The starting design was a 68-residue minibinder against the probable beta-lactamase YbxI of Bacillus subtilis.

Target sequence: ASSAHEKHLNVSKMNVDDEFKDTDGTFILHDLQKDQTFVYNRKRANQRQTPQSTFKVVNALIGLQVKAVRDEYDVKRWDGVKREFESWNRDHTLGSAMRESAIWYYQALARDIGEERMKTWLHTLSYGNEDISGGIDQFWLQSSLTISPLEQETFLEKLAKEELPFDKPVMKIVKRMMIQEEGDHYTLYGKTGTRLTDMGLGWFVGFIKTEHGSYVFVTNVDDSGTKAKNITVDILKKYGLITS

Starting design: MYIFYFKFTDKGFKAIAKKLSKYDPKAAKKALKELEKIKKLKGREYDVKLSKLAFKAVDKLLAAQMAF

Folding the sequences together gives this model.
């Protein structure tokens, strides 16, 4: 039972129609304490789509676990190939590459992990269709690997609870790298993903810790990952999980 | 050597421009005009120029969305 002074969100009573008036998509919010889930647009929530840069989370977990990368400060040197985002044209660490979504770092990491170990780990994790046939450094970027919003939620639920089959330090490092915002009463963890080729598939996936509990979210839209994050933050503010 | 991490198409570029037009119609129109200028190019030269145009449009779109 809740205390008389706490206002607990009942996720089953949420309404997010307004947040999706101008954008087709799906939204999932799971209350980790009450084990209750809200789903907007369940049909889409069951549809597999490419994870785009949200795969950096899994890539980092596997890379740390198999010691293909030492820790979040492990430097890879920029190869000198000028790419269009200036934030990518510099040396990066595992952590900074996640924050800047520097794809080249994670492509190099995927190559160091290798196809055999990558395939084994995606099977262990039951991660979507587990299909890396699109190429060791391409399979998550509008290619062979697909995963549904509901499957992402299941994976993130286990990450948030540190119940994935990785060493605890590995999961703690990756969760730290996922921090988007720290407020007085919440911490927002997440990763965006965007299909850059047409800006027509966007993800924002993660979890939020509050003083009153933790929630897992997945947003998937026919727009950018930035749009997905904006929608997510608006909903979390609307329901008092993000506070000023 | 210029390495492509993303394969842009004119269909994809037009989709980006359409989304950009919701925030900056002038930039979207300019982007589509630039696409017409390069359509006669072929192979690697087309791919390189389309990629540069596409990233410019993507940068503008993401910046507009982040300001909201």

All structures and binding effects described here were predicted by computation, not measured in a laboratory.

The binder met the target through its N-terminal loop and two helices. In the loop, Tyr5 lay against target Arg83 and Gln107, while Phe6 and Phe8 covered target Leu196 and Thr197. Ile16 and Lys19 of the binder's first helix, with Val58, Leu61 and Leu62 of its third, surrounded target Met199. The third helix also set Phe55 against target Glu84 and Phe85, and its Gln65 hydrogen-bonded to target Asp223 and Ser224. Each candidate was made from the parent sequence, meaning the best design up to that point.

## Candidate 1: Y5L

Seemingly, the Y5L variant's predicted affinity was about the same as the parent sequence's, so Tyr5 stayed. Leucine gave up tyrosine's hydrogen bond to target Arg83 and its packing on Arg83 and Gln107. It settled instead against target Glu84, Trp88 and Ile103, with a backbone hydrogen bond to Glu84, which may have repaid the loss.

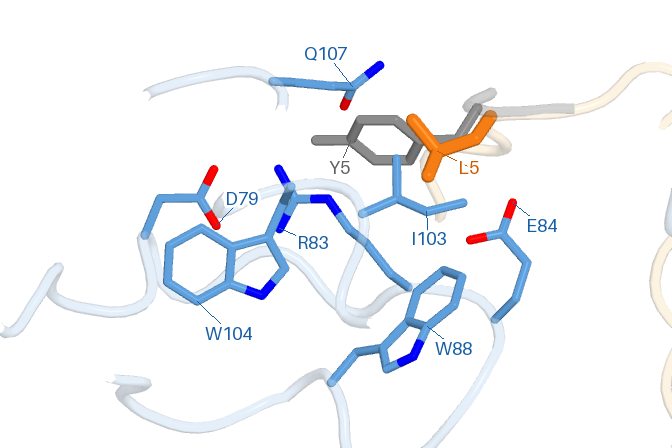
Y5L, with the old side chain gray, the new one orange and target residues blue, including Arg83, Glu84, Trp88 and Ile103. These views use one predicted model apiece and draw its polar contacts as dashes; the text goes by what most predictions agree on, which may be fewer bonds.

## Candidate 2: Y2R/K19I

Applied to the parent sequence, Y2R/K19I strongly disfavored predicted binding and was dropped. Arg2 hydrogen-bonded to the target backbone at Arg83 and Glu84, a loop that tyrosine had only grazed. Ile19 still touched target Met199 and Asp223 but could not replace lysine's hydrogen bond to the Asp222 backbone. That loss was a plausible cause, though neither mutation was tested alone.

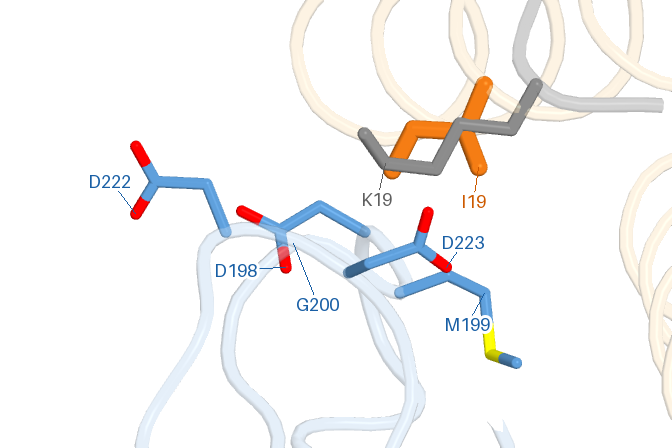
K19I beside target Met199, Asp222 and Asp223.

## Candidate 3: V58I

Here V58I was examined. Predicted binding was slightly enhanced, and the mutation entered the parent sequence. Valine had rested on target Phe85 and Met199; isoleucine kept both and also reached Leu196. Its extra carbon probably filled this hydrophobic patch a little more fully.

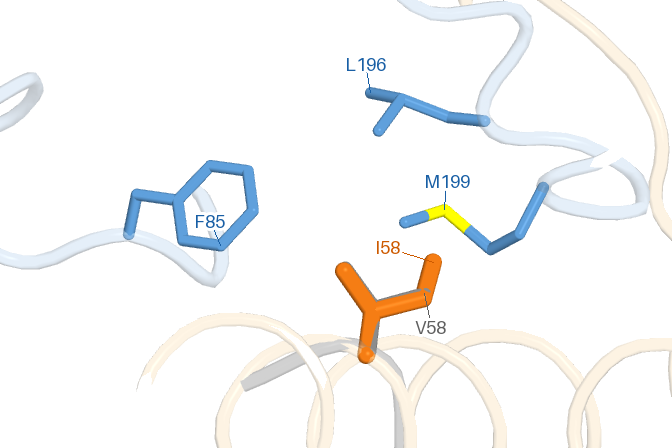
V58I among target Phe85, Leu196 and Met199.

## Candidate 4: Y2F

It seemed that Y2F, when placed in the parent sequence, was inconsequential for predicted binding, and it was not kept. Tyr2 had no stable contact with the target, whereas phenylalanine leaned on target Arg83 and Glu84. Binder Tyr5 also gained hydrogen bonds, so the contacts did not explain the lack of benefit.

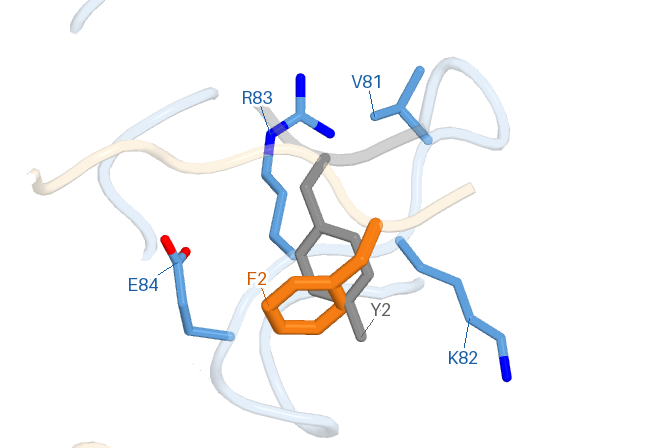
Y2F near target Lys82, Arg83 and Glu84.

## Candidate 5: I58E

Where I58E was made, the binder's predicted affinity fell steeply, and Ile58 stayed. Glutamate remained against target Leu196 and Met199 but left Phe85, and binder Gln65 came away from target Thr226. The likely cost was placing a carboxylate among nonpolar side chains, where it would shed water without finding a charged partner.

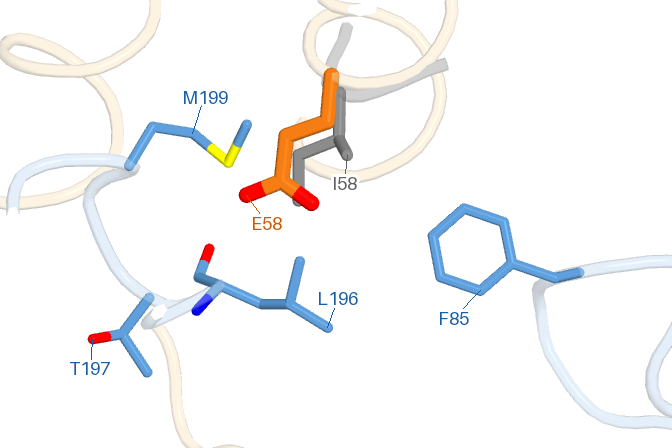
I58E with target Phe85, Leu196 and Met199.

## Candidate 6: Y2I

I'd call Y2I neutral for predicted binding, and it was set aside. Isoleucine merely brushed target Lys82, replacing a tyrosine with no steady partner, so little seemed to depend on this side chain. Binder Ile58 lost its contact with target Phe85 without an evident penalty.

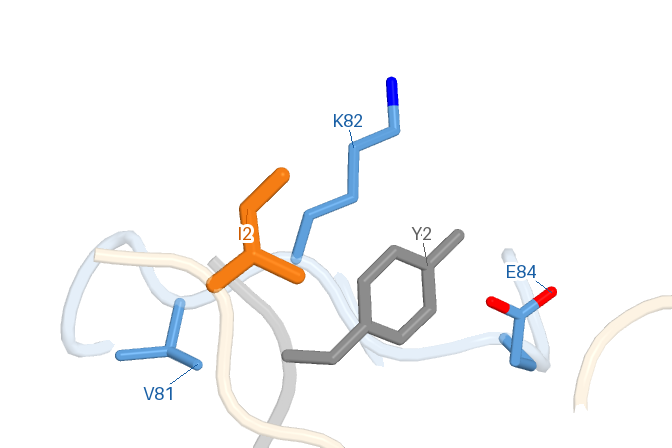
Y2I near target Val81, Lys82 and Glu84.

## Candidate 7: A15Y/F55N

The A15Y/F55N variant's computed affinity appeared far lower than the parent sequence's, and neither mutation was retained. Tyr15 pressed against target Asp198, which alanine had scarcely reached. Asn55 kept phenylalanine's contact with target Glu84 but lost Phe85. Crowding at binder position 15 or poorer packing at 55 could have been responsible, and a new salt bridge from binder Lys19 to target Asp223 did not rescue the pair.

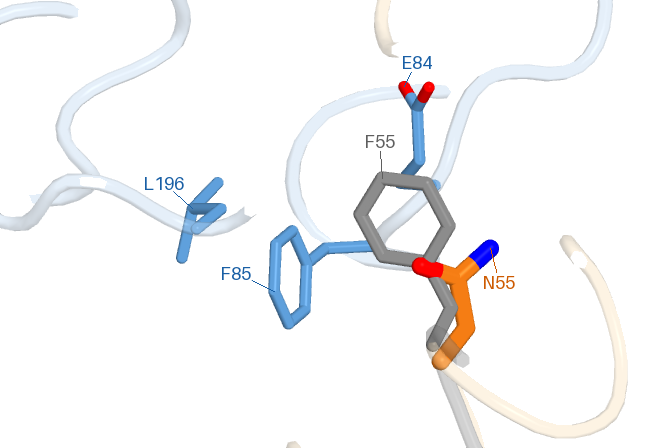
F55N beside target Glu84, Phe85 and Leu196.

## Candidate 8: M1Q

Applied to the parent sequence, M1Q was binding-neutral in the prediction and went no further. Glutamine lay against target Val81, which methionine had only skimmed, while binder Ile3 lost its own contact with that valine. One small contact apparently substituted for another.

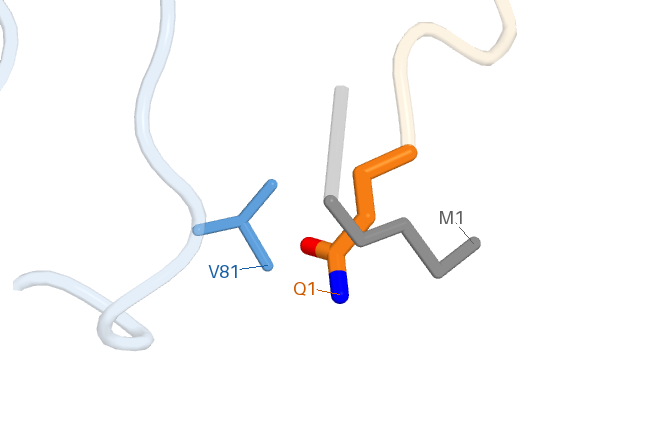
M1Q next to target Val81.

## Candidate 9: Y5D/K7A

Here Y5D/K7A was examined. Modelled binding was greatly diminished, and the pair was discarded. Asp5 formed a salt bridge with target Arg83 and touched Ile103, but tyrosine's packing on Arg83 and Gln107 was gone. Binder position 7 hardly reached target Thr197 as either lysine or alanine. This suggested that a salt bridge could not replace a bulky side chain at position 5, although K7A may have contributed.

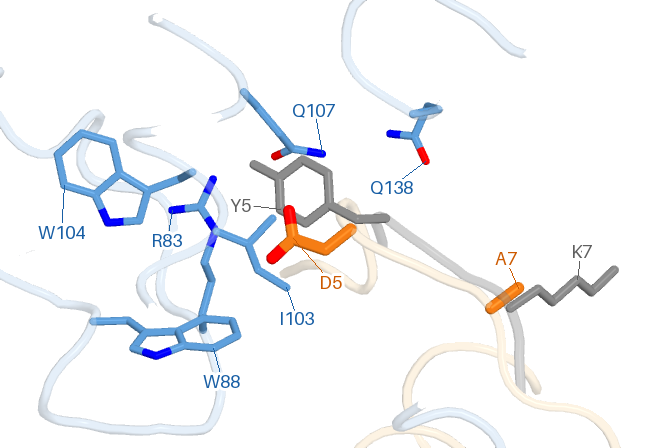
Y5D/K7A with target Arg83, Trp88, Ile103 and Gln107.

## Candidate 10: I3A/F4P

It seemed that I3A/F4P was favorable to predicted binding, and both mutations joined the parent sequence. Ile3 had rested on target Val81; Ala3 instead used its backbone to hydrogen-bond with target Arg83 and the backbone of Lys82. Pro4 met target Glu84, whereas Phe4 had lacked a consistent contact. Binder Met1 also paired its backbone with that of target Lys82. Proline's restricted geometry and alanine's small size may have helped the two loops align, but their contributions were not separated.

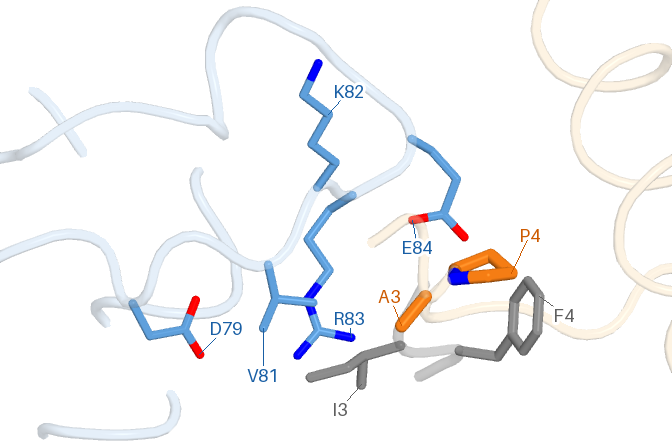
I3A/F4P along target Val81, Lys82, Arg83 and Glu84.

## Candidate 11: M1Q

Where M1Q was made in this new parent sequence, predicted affinity was preserved, and Met1 stayed. Both residues made the same main-chain hydrogen bond to the backbone of target Lys82, an interaction that presumably asked little of the side chain.

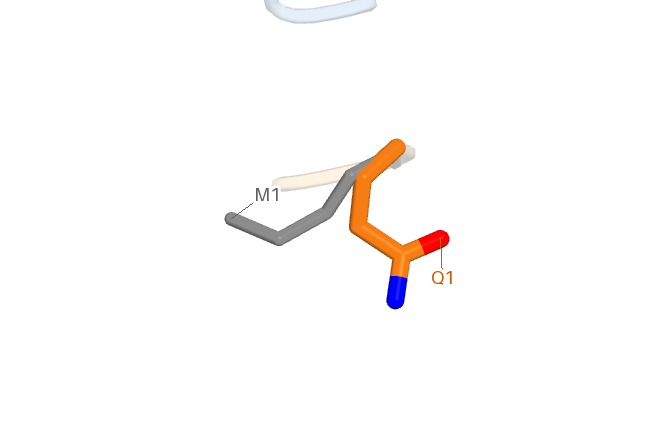
M1Q, with no target residue near enough to be drawn.

## Candidate 12: I58V/L62Y

I'd call I58V/L62Y a loser for predicted binding, and it was not adopted. Val58 touched target Phe85 and Met199, where isoleucine had touched Leu196 and Met199. Tyr62 extended leucine's contact with target Met199 to Phe85, Leu196 and Thr226, and hydrogen-bonded to Thr194. Binder Gln65, however, lost target Thr226. Undoing V58I probably cost a little, and the large ring may have disturbed its neighbors despite its added contacts.

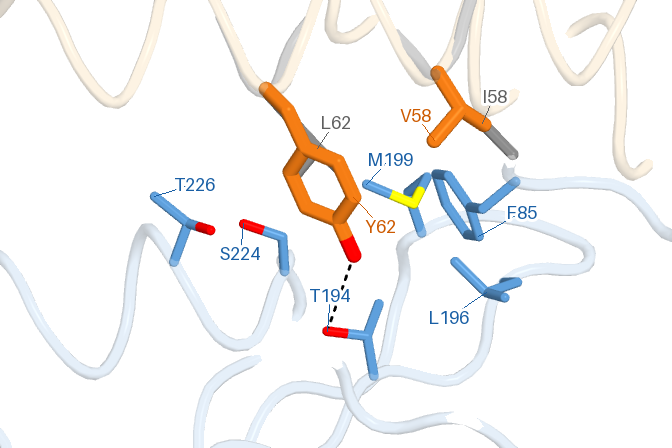
I58V/L62Y among target Phe85, Thr194, Leu196, Met199 and Thr226.

## Candidate 13: I16Y/D59V

Seemingly, the I16Y/D59V variant's predicted affinity was far below that of the parent sequence, which stood. Tyr16 kept isoleucine's contacts with target Asp198 and Met199, spread onto Leu196 and Thr197, and hydrogen-bonded to that loop's backbone. Val59 sat against target Phe85, which aspartate had only grazed. Meanwhile, binder Lys19 lost its packing on target Asp223, and binder Ile58 left target Leu196. The tyrosine may have displaced useful packing, though an effect of D59V could not be excluded.

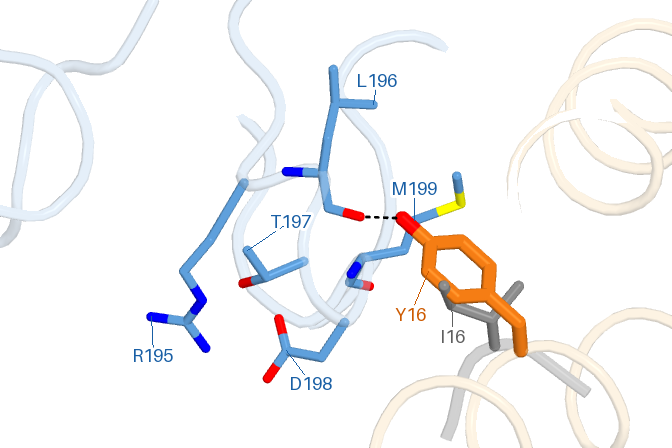
I16Y against target Leu196, Thr197, Asp198 and Met199.

## Candidate 14: M66H

Applied to the parent sequence, M66H left computed binding about where it was and was not carried forward. Histidine made fuller contact with target Thr226 than methionine had, but this apparently peripheral packing added little.

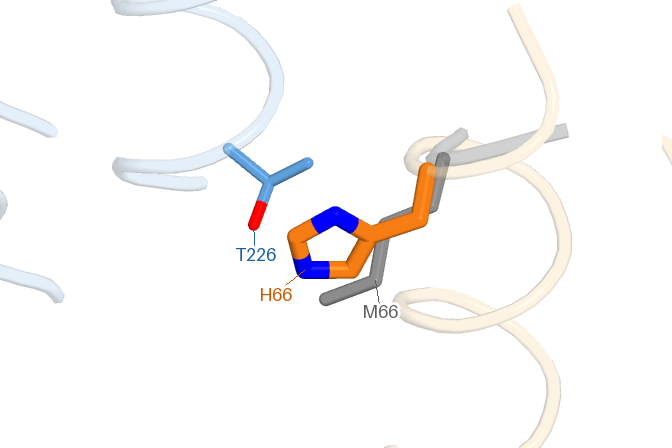
M66H beside target Thr226.

## Candidate 15: A3F

Here A3F was examined. Predicted binding was essentially unaffected, so Ala3 remained. Phenylalanine preserved alanine's backbone hydrogen bonds to target Lys82 and Arg83. Tolerance of so large a ring suggested that backbone placement mattered more than a small side chain at this position.

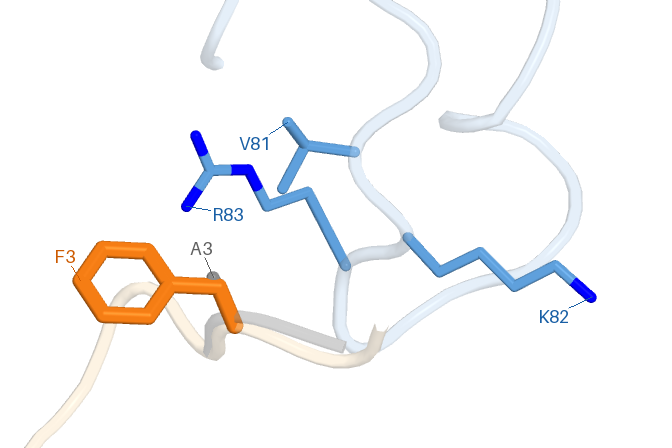
A3F alongside target Val81, Lys82 and Arg83.

## Candidate 16: F55T

It seemed that F55T, when placed in the parent sequence, was favorable to modelled binding, and it was kept. Phenylalanine had touched target Glu84, Phe85 and Leu196; threonine held only Glu84 and Phe85, so the contacts alone did not explain the gain. A more polar side chain may have suited the neighborhood of the glutamate. Unlike the asparagine in A15Y/F55N, threonine offered that polarity while staying on target Phe85.

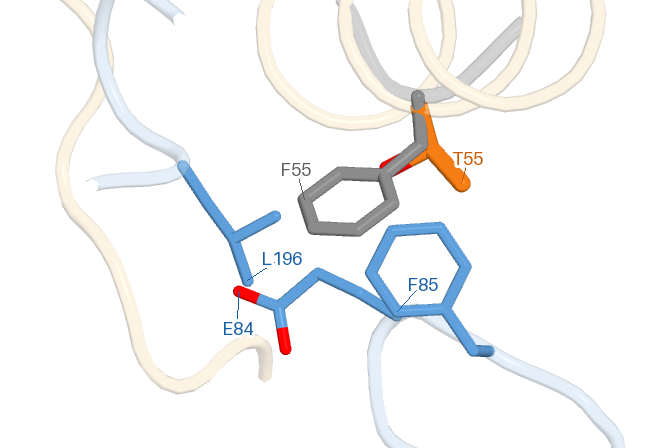
F55T with target Glu84, Phe85 and Leu196.

## Candidate 17: T55R

Where T55R was made, the binder's expected affinity held steady, and Thr55 stayed. Arginine kept the contacts with target Glu84 and Phe85 and added a hydrogen bond to the Glu84 backbone. Like threonine, it combines a polar group with carbon atoms able to pack, which may be why they fared alike.

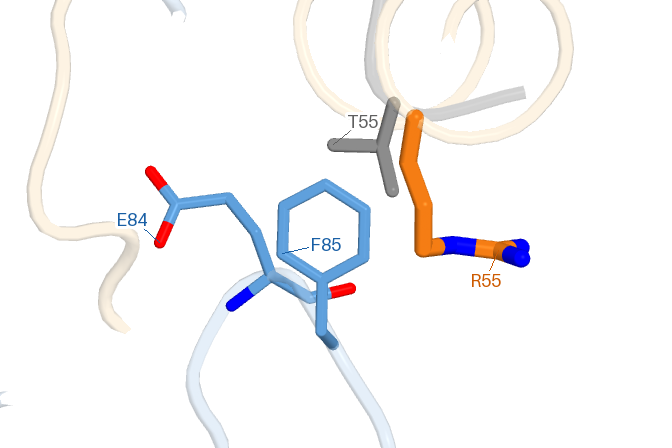
T55R beside target Glu84 and Phe85.

## The final design and what the target favors

The best design overall was candidate 16, which carried I3A/F4P/F55T/V58I. It was predicted to bind far better than the start, and its interface was modelled with confidence.

Final sequence: MYAPYFKFTDKGFKAIAKKLSKYDPKAAKKALKELEKIKKLKGREYDVKLSKLATKAIDKLLAAQMAF

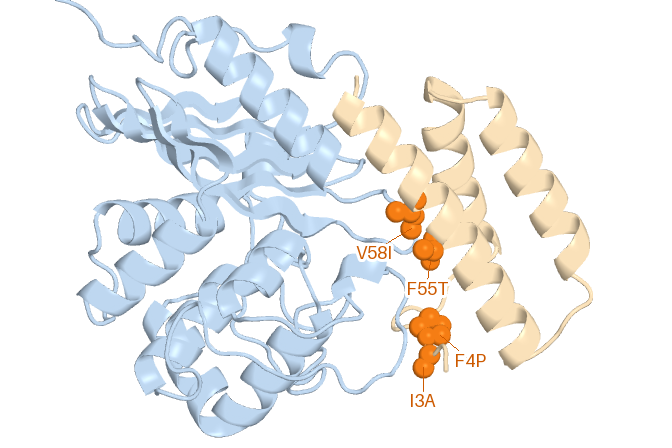
The final complex, with the target pale blue, the binder pale orange and the side chains of I3A/F4P/F55T/V58I as orange spheres.

The predictions favored a hydrophobic surface over target Phe85, Leu196 and Met199, supplied by binder Phe6, Phe8, Ile16, Ile58, Leu61 and Leu62. At position 58, isoleucine was slightly preferable to valine. Binder Lys19 and Gln65 added hydrogen bonds to target Asp222 through Ser224. Of all these binder positions, only 58 was varied alone, so the others' roles rested mainly on modelled contacts.

Along target Lys82 to Glu84, the predictions favored backbone hydrogen bonds from the binder's N-terminal loop, as seen with Ala3 and Pro4 together. Binder positions 1 to 3 tolerated varied side chains. Position 5 did best with a bulky, uncharged residue, tyrosine or leucine, and position 55 with threonine or arginine, polar residues that still reached target Phe85.

The clearest thing to avoid was a negative charge at binder position 58. Aspartate at 5, isoleucine at 19, asparagine at 55 and tyrosine at 15, 16 or 62 also warranted caution, although each appeared only in a double mutant. Additional contacts often failed to improve predicted binding, particularly when existing packing around target Met199 was disturbed.